Our target was a cyclic nucleotide-binding domain-containing protein from Nitrospinaceae, possibly just one domain of it, and our binder was a nanobody of 113 residues.

The target sequence: MTGIQYMKKGQVVFREGSQSDFAFIIEDGQIEVSRKRMDGNVEVLDILGKNEIFGELGMIDGGPRSATATALENSKVTLISRDDLNTMAQKDPKAWFPIVKAMSARLRRSTKREKKMIRHGSLRRSK

The starting nanobody: DVQLVESGGGLVQPGGSLRLSCAASESISDTDIFAWYRQGPGEQRELVAVILSLDITNYADSVKGRFTISRDNAKNMVYLLMSNLRPEDTAVYYCNRDDYGPWGQGTQVTVSS

Predicted starting complex, target first:
């Protein structure tokens, strides 16, 4: 299933722990990806813009939503189901490239975040 | 949080019709995504139908042309009209707000001669 979806500023697109049946490609607007830490505080993991994909991890691995996605402004997204993506990828394996790029970019950002947390929590050792 | 309550299931013969209802506890809007899911005996829960912004709808191939999702925002209701039912449509049907919140009890649909 695919379709254009509009989100209002402040709308929660999906919540951490929910069932993951769709991925979303941002056509316009900004989406905040966040999670609740064990101390109950909300951690912003990323802010995504045009042409970025979100909600893809649970779609790939079958797990629940790993984070909460919230529209920071009025946004327009393309919704893509797991079945539609698999069908597209069988016809053209290059359809996976945007997902691989998104995962790579997030891994890079996660690495930077881990470094920042280490410096914050350890009296800004070195550098 | 929005609570969603499914109803309207029952026993029906092949070729029959049913309309399922999903009552929301709070106001629903044109930008809410609603979906119907079903889970047959021993099966995984599967997506059946979705209604998007501007009442754009989409369906699983197995139900396309037979099922219609709709909503009435004034009544805080989402519906699934099921036509030409088949034994393989037998399942517990769930309404959900696009990966939002826990699942309800669902409503049983049984299609059997």
């Amino acid at each position: 299933m695919t379709g254009i979806q509009y989100m209002k500023k402040g709308q929660v697109v999906f919540r951490e722990g929910s069932q993951s049946d769709f991925a979303f490609i941002i056509e316009d607007g900004q989406i905040e990806v966040s999670r609740k830490r064990m101390d109950g505080n909300v951690e912003v993991l990323d802010i995504l813009g045009k042409n970025e994909i979100f909600g893809e991890l649970g779609m790939i691995d079958g797990g629940p939503r790993s984070a909460t996605a919230t529209a920071l402004e009025n946004s327009k997204v393309t919704l893509i189901s797991r079945d539609d993506l698999n069908t597209m990828a069988q016809k053209d394996p290059k359809a996976w490239f945007p997902i691989v790029k998104a995962m790579s970019a997030r891994l890079r950002r996660s690495t930077k975040r881990e470094k920042k947390m280490i410096r914050h929590g350890s009296l800004r050792r070195s550098k | 949080d929005v609570q969603l309550v499914e109803s309207g299931g029952g026993l029906v013969q092949p070729g029959g019709s049913l309309r399922l209802s999903c009552a929301a506890s709070e106001s629903i809007s044109d930008t809410d995504i609603f979906a119907w899911y079903r889970q047959g005996p021993g099966e995984q829960r599967e997506l059946v139908a979705v209604i998007l912004s501007l009442d754009i709808t989409n369906y699983a191939d197995s139900v396309k042309g037979r099922f219609t999702i709709s909503r009435d925002n004034a009544k805080n209701m989402v519906y699934l009209l099921m036509s030409n039912l088949r034994p393989e449509d037998t399942a517990v049907y769930y309404c959900n707000r696009d990966d939002y919140g826990p699942w309800g009890q669902g409503t049983q649909v049984t299609v059997s001669s």

The site combined strand residues, including the target's Thr2 to Met7, Phe22, Phe24 and Leu79, with loop residues such as Met1, Lys8 and most of Gln11 to Asp21. Numbering runs sequentially along each chain, with no antibody scheme. Every structure and outcome here was computed, and none was confirmed by experiment. The starting nanobody, our first working design, could not be placed reliably on the target.

## Variant 1: D99G

We began with D99G, which weakened predicted affinity. It removed an acidic side chain from CDR3, but neither version docked convincingly, so no contact explained the loss.

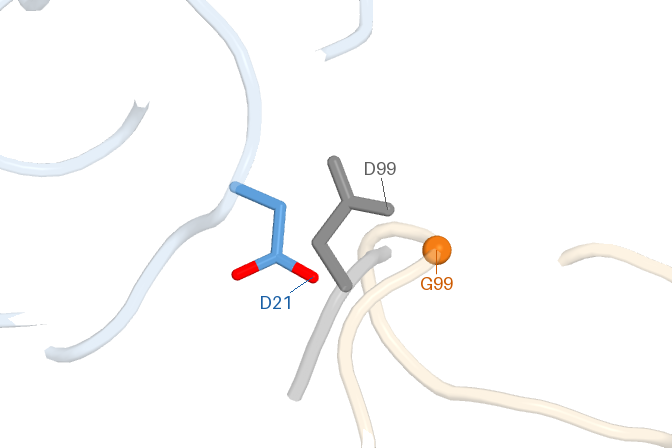
D99G near target Asp21, with the old binder laid onto the new pose, the old side chain gray, the new residue orange and target residues blue. Here and below, any dashes link polar atoms that lie close in one sampled model; a bond that most other predictions lack is treated as absent in the text.

## Variant 2: N58Y

Once N58Y was introduced, the modelled interaction weakened. An aromatic ring in CDR2 offered more surface for packing, yet the binding position remained uncertain.

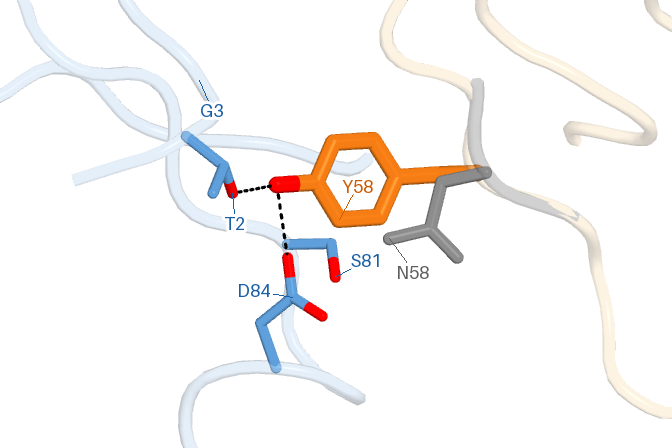
N58Y near target Thr2, Gly3 and Asp84, with the old binder laid onto the new pose.

## Variant 3: I33V + V50A + D98N

I33V + V50A + D98N came out behind the working design in the prediction. It trimmed hydrophobic side chains in CDR1 and CDR2 and neutralized an acid in CDR3. With no dependable pose, we could not apportion the blame.

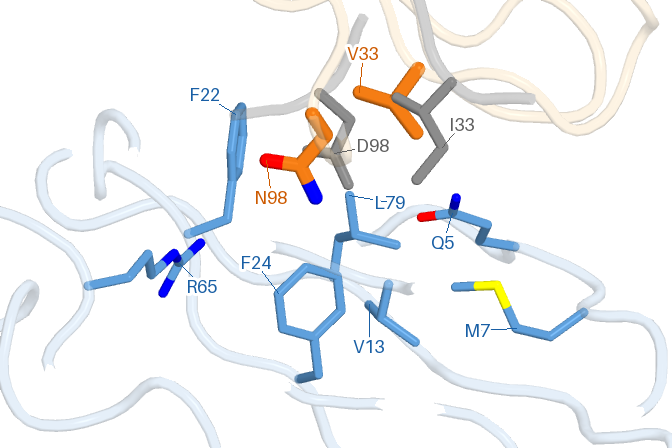
D98N and I33V, with target Gln5, Phe22, Phe24 and Leu79.

## Variant 4: D99N

With D99N, the computed interaction suffered. Removing this CDR3 charge while keeping the shape still left the nanobody without a settled position.

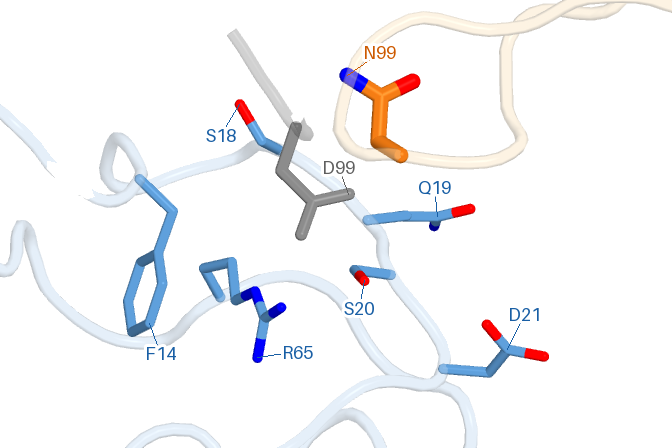
D99N, with target Phe14, Ser18 and Asp21.

## Variant 5: G101R

Against the working design, G101R lost on predicted affinity. A long, positive side chain in CDR3 produced no trustworthy interface either, and we stayed with the starting sequence.

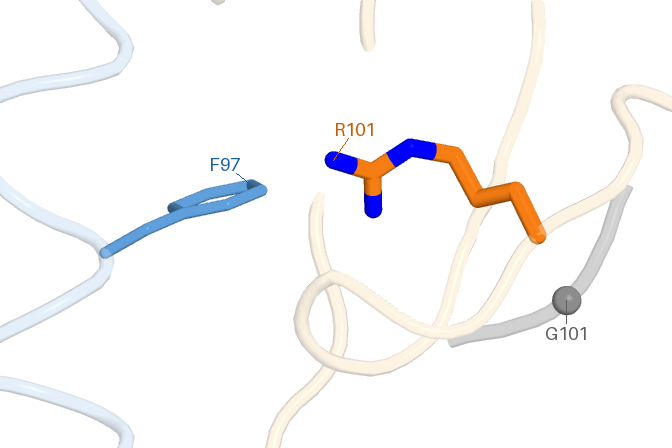
G101R near target Phe97, with the old binder laid onto the new pose.

## Variant 6: D98V

Next came D98V, which greatly improved predicted affinity. The nanobody now docked convincingly, with Val98 in CDR3 resting against the target's Phe22. An aspartate is costly to bury beside an aromatic ring, whereas valine plausibly supplied a matching nonpolar surface. This became the working design.

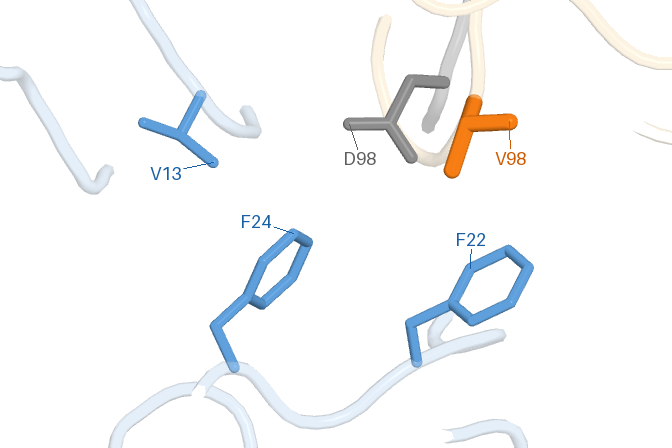
D98V, with target Val13, Phe22 and Phe24.

## Variant 7: L52S

Once L52S was introduced, the modelled interaction weakened sharply and the pose became unreliable. Leu52 in CDR2 had lain against the target's Gly3. Glycine leaves a strand's surface open for a bulky neighbor to cover, and serine was probably too small and polar for that job.

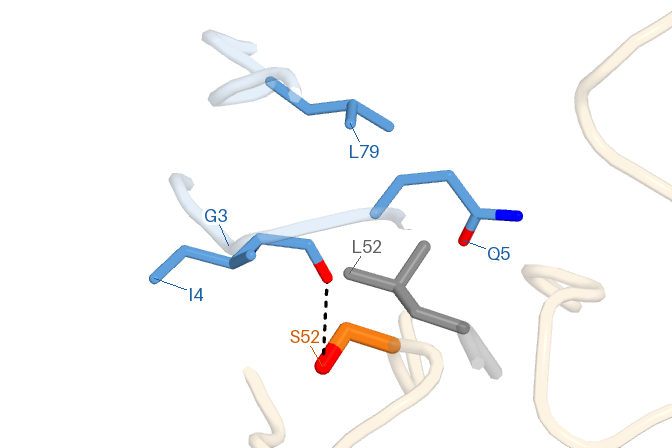
L52S, with target Gly3, Ile4, Gln5 and Leu79.

## Variant 8: S53K

S53K fell far behind the working design in the prediction, and no credible pose remained. Ser53 in CDR2 had hydrogen-bonded to the target's Gln5 through both backbone and side chain. It had also packed against Tyr6 and bonded to that residue's backbone. Lysine likely could not reproduce such short-range geometry.

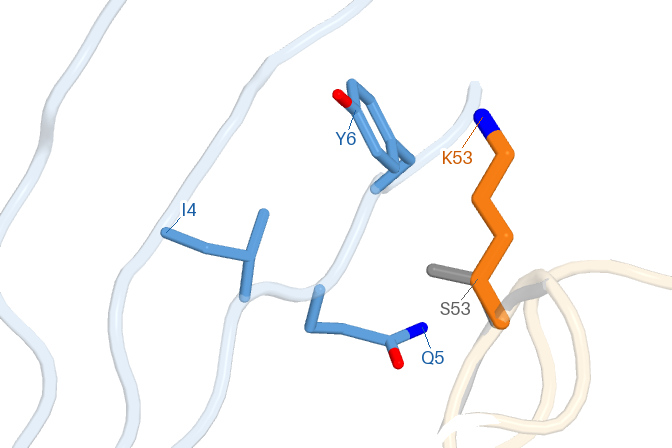
S53K laid onto the earlier design's pose, with target Ile4, Gln5 and Tyr6.

## Variant 9: T31N + I56Q + G101T

With T31N + I56Q + G101T, the computed interaction benefited. In CDR1, Asn31 kept threonine's backbone bonds to the target's Gln5 and Gln11 and its packing on Lys8. It traded a side-chain bond to Gln11 and packing on Tyr6 for a bond to the Tyr6 backbone.

In CDR2, Ile56 had only grazed the target's Ile4, whereas Gln56 packed against it and bonded to its backbone. In CDR3, Thr101 reached the target's Ser18, where glycine had made no lasting contact. Nearby, binder Asp30 exchanged a salt bridge with target Lys8 for a backbone bond to Gln5.

Amide side chains suit the exposed backbone of a strand, which may explain the gain, though no substitution was isolated. All three were carried forward.

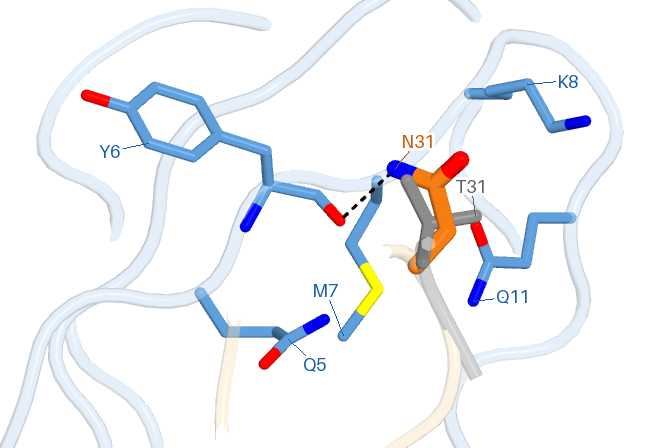
T31N, with target Gln5, Tyr6, Lys8 and Gln11.

## Variant 10: I33L + N58D + Y59W

Against the working design, I33L + N58D + Y59W lost on predicted affinity. Ile33 in CDR1 had touched the target's Gln5, Phe24 and Leu79, while leucine reached only Leu79. Asp58 retained asparagine's contacts with target Met1 and Thr2, but brought a negative charge near the target's Asp84. Trp59, like tyrosine, hardly met Met1. Poorer packing and repulsion were both plausible causes.

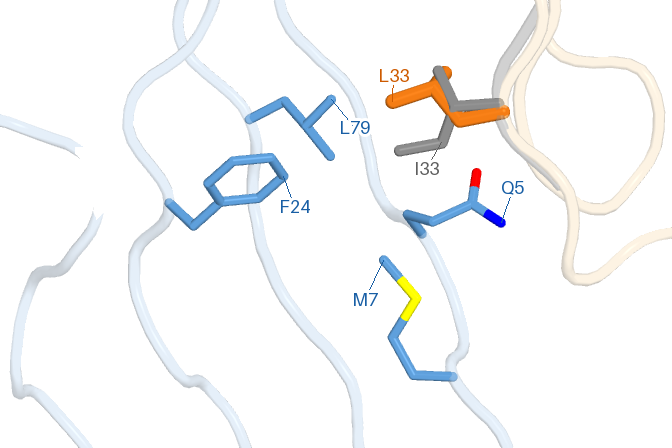
I33L, with target Gln5, Phe24 and Leu79.

## Variant 11: D30E + N31D + Y100F

We then tried D30E + N31D + Y100F, which weakened predicted affinity. Glu30 lost aspartate's backbone bond to the target's Gln5. Asp31 gained a salt bridge with target Lys8 but lost the bond to the Tyr6 backbone. Phe100 packed against target Arg15 and Ser18, where tyrosine had only brushed Ser18. The new contacts apparently did not repay the hydrogen bonds lost along the strand.

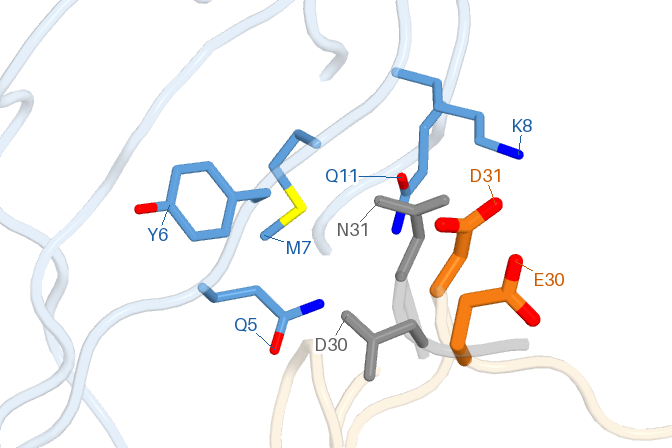
N31D and D30E, with target Gln5, Tyr6 and Lys8.

## Variant 12: L52S + N58P + Y59T

Once L52S + N58P + Y59T was introduced, the modelled interaction weakened drastically and the docking became uncertain. Leu52 had been covering the target's Gly3 and Leu79, Asn58 had engaged Met1 and the Thr2 backbone, and Tyr59 had contributed little contact. L52S alone had already been very damaging, so it may have sufficed here.

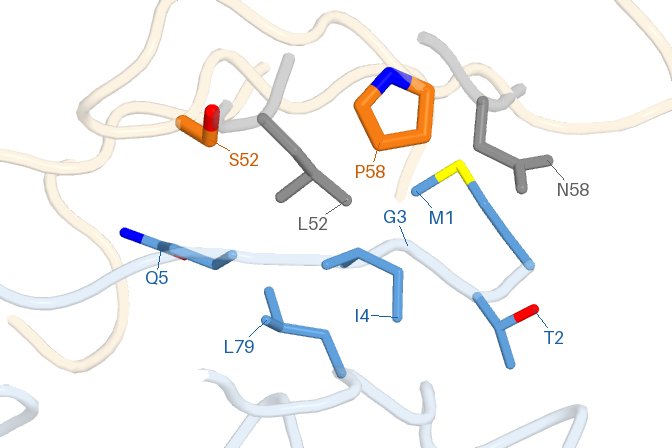
L52S and N58P, with target Met1, Thr2, Gly3 and Leu79.

## Variant 13: D32Y + Y59M + V98Y

D32Y + Y59M + V98Y came out about level with the working design in the prediction. Tyr98 extended valine's Phe22 contact to the target's Asp21 and Phe24, and hydrogen-bonded to Arg65 and the backbone of Asp21 and Phe22. Tyr32 packed on target Gln11, where aspartate had skimmed Gln5, and Met59 remained peripheral.

Meanwhile, binder Asn31 lost its bond to target Tyr6, and binder Ile33 left Phe24. Gains and losses may have cancelled, and we kept the working design.

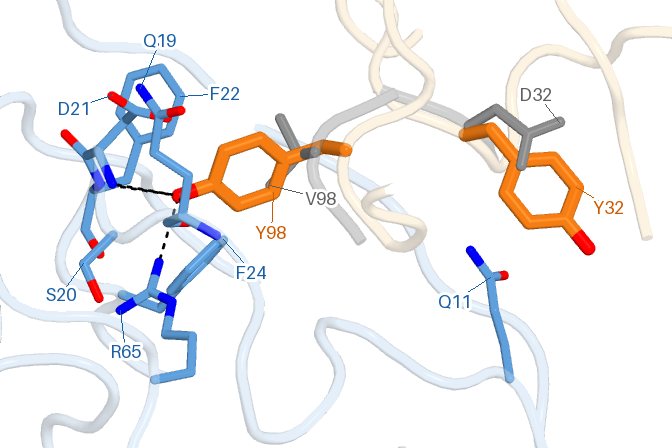
V98Y and D32Y, with target Gln11, Asp21, Phe22, Phe24 and Arg65.

## Variant 14: D99G

With D99G on the current background, the computed interaction benefited. Asp99 had packed against the target's Phe14 and formed a salt bridge with Arg15. Gly99 instead bonded backbone to backbone with Arg15, and through its backbone to Ser18. The binder's framework Asp1 took over the salt bridge, and its Tyr100 packed on target Val12 and bonded to that backbone, although Ile33 lost touch with target Phe24.

Glycine's small size and flexibility probably let CDR3 settle against the target loop. The same substitution had hurt the starting sequence, suggesting that it paid only once the nanobody had a defined pose. We carried it forward.

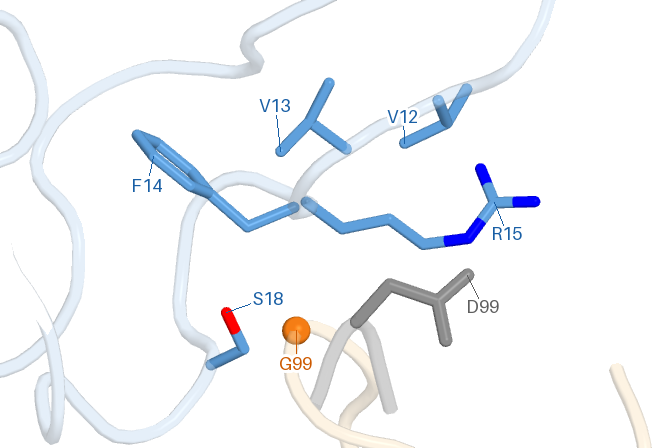
D99G, with target Val12, Phe14, Arg15 and Ser18.

## Variant 15: V98A

Against the working design, V98A lost on predicted affinity. Alanine gave up valine's packing on the target's Phe22 and only just reached Val13. Being nonpolar was apparently not enough: the side chain also had to reach the ring.

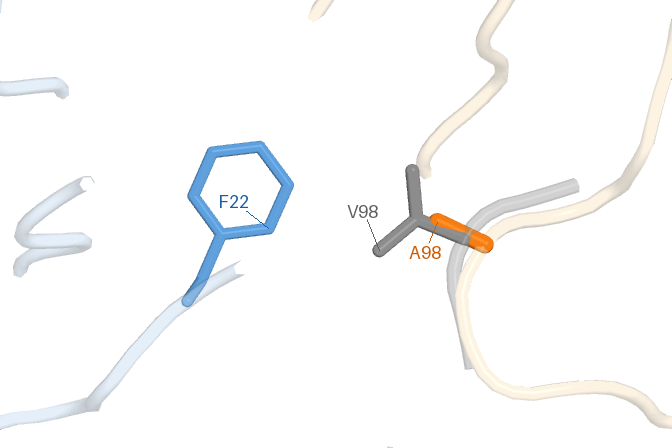
V98A, with target Phe22.

## Variant 16: Y59F

Y59F left predicted affinity essentially as it was. Both rings sat at the margin, scarcely touching the target's Met1, so the hydroxyl seemed to matter little. We retained tyrosine.

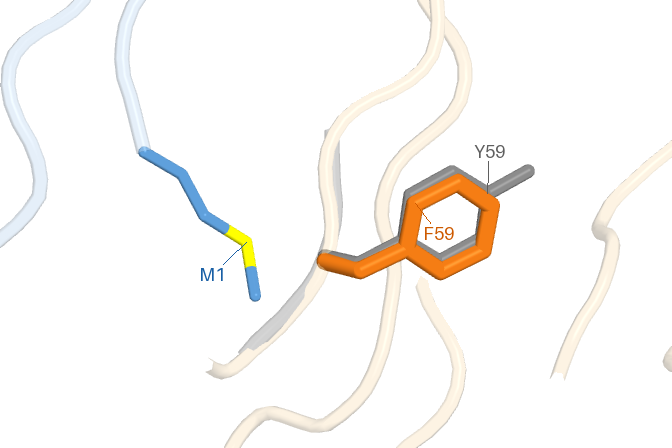
Y59F, with target Met1.

## Variant 17: D55G + Q56A + G99D

Once D55G + Q56A + G99D was introduced, the modelled interaction weakened. Position 55 made no sustained contact either way, while Ala56 lost glutamine's packing and hydrogen bond with the target's Ile4. Asp99 kept the bond to target Ser18 and regained Phe14, but lost the backbone pairing with Arg15. The binder's Asp1 salt bridge and Tyr100 contacts with target Val12 also disappeared. Undoing these earlier gains probably explained the decline.

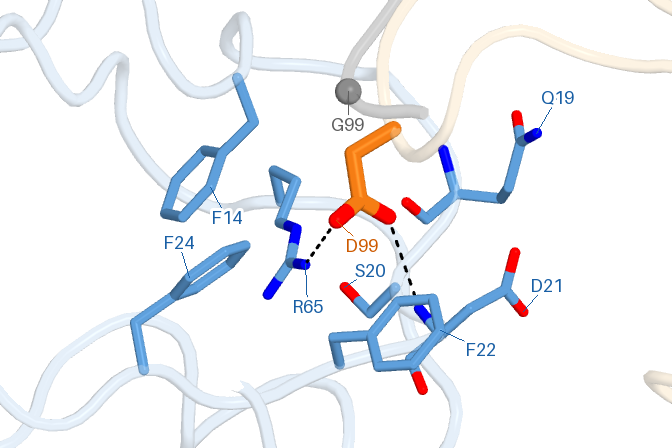
G99D, with target Phe14, Gln19 and Asp21.

## Variant 18: D32N + Q56E + V98N

D32N + Q56E + V98N finished far behind the working design in the prediction. Position 32 stayed marginal. Glu56 kept the bond to the target's Ile4 backbone but shifted its packing to Gly3. Asn98 still touched target Phe22 and added a bond to Asp21, while binder Tyr100 stopped packing on target Val12.

These modest changes did not account well for so large a drop. Burying a polar amide against Phe22, or a new charge beside the strand, may have been costly.

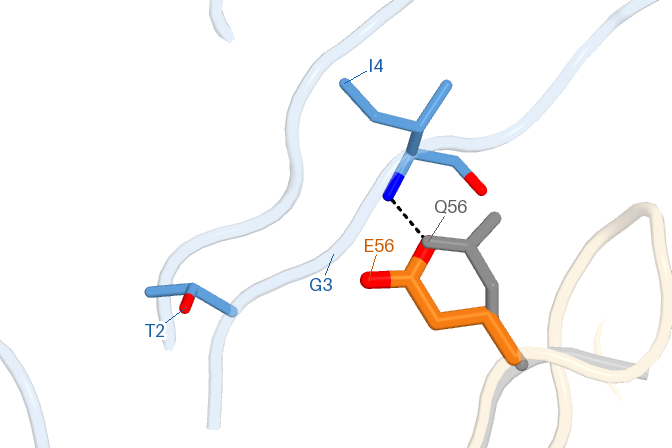
Q56E, with target Thr2, Gly3 and Ile4.

## Variant 19: I33H + N58S + G99N

With I33H + N58S + G99N, the computed interaction suffered badly, and the pose could no longer be trusted. Ile33 had packed on the target's Gln5 and Leu79, Asn58 had held Met1 and Thr2, and Gly99 had bonded to Arg15 and Ser18. With all three CDRs changed together, no single cause stood out.

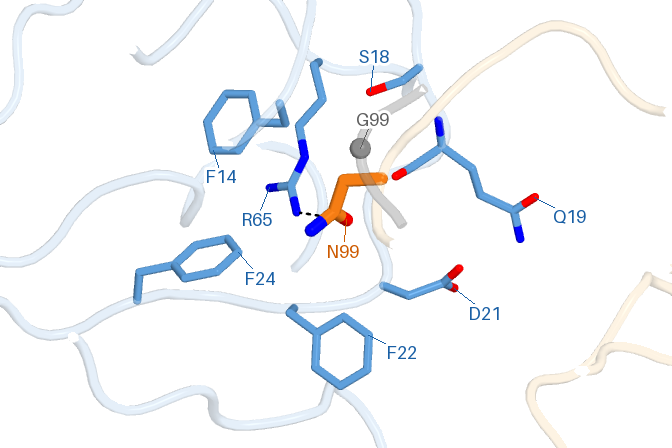
G99N, with target Phe14, Ser18 and Asp21.

## What the predictions favored

The best design was variant 14, carrying T31N + I56Q + D98V + D99G + G101T. It had a confidently modelled interface and far better predicted binding than the start.

Its sequence: DVQLVESGGGLVQPGGSLRLSCAASESISDNDIFAWYRQGPGEQRELVAVILSLDQTNYADSVKGRFTISRDNAKNMVYLLMSNLRPEDTAVYYCNRVGYTPWGQGTQVTVSS

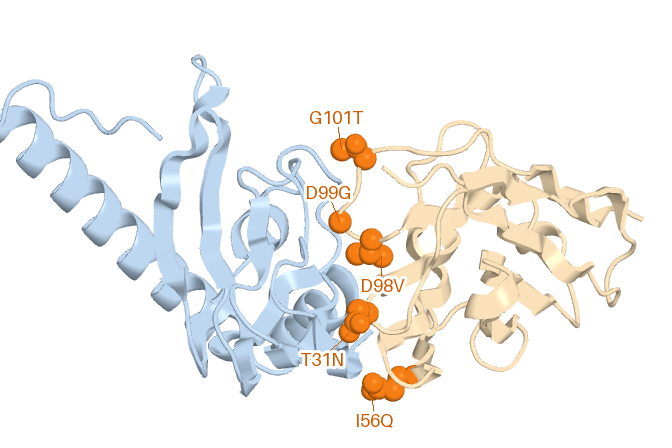
The final complex, with the target pale blue, the binder pale orange and side chains that differ from the start as orange spheres.

The predictions favored nonpolar cover for the target's Phe22, Gly3 and Leu79. Binder Val98 and Leu52 had the clearest support, with Ile33 contributing, and Leu47 and Val50 lying against target Met1 and Phe22.

Along the target's first strand, they favored neutral hydrogen-bonding side chains: a small serine at binder position 53 and, on evidence from combined substitutions only, amides at 31, 56 and 58. Against the target loop from Val12 to Ser18, they favored Gly99 once the pose was established, with Tyr100 and Thr101 packing alongside and Asp1 pairing with target Arg15.

They argued against shrinking Leu52 or Val98, putting lysine at 53, or placing aspartate at 98 and probably asparagine too. New acids at 31, 56 or 58 appeared only in variants with weaker predicted binding, and position 59 offered little. Extra contacts, even salt bridges, brought no predicted gain when the hydrogen bonds to the target's strand were lost along the way.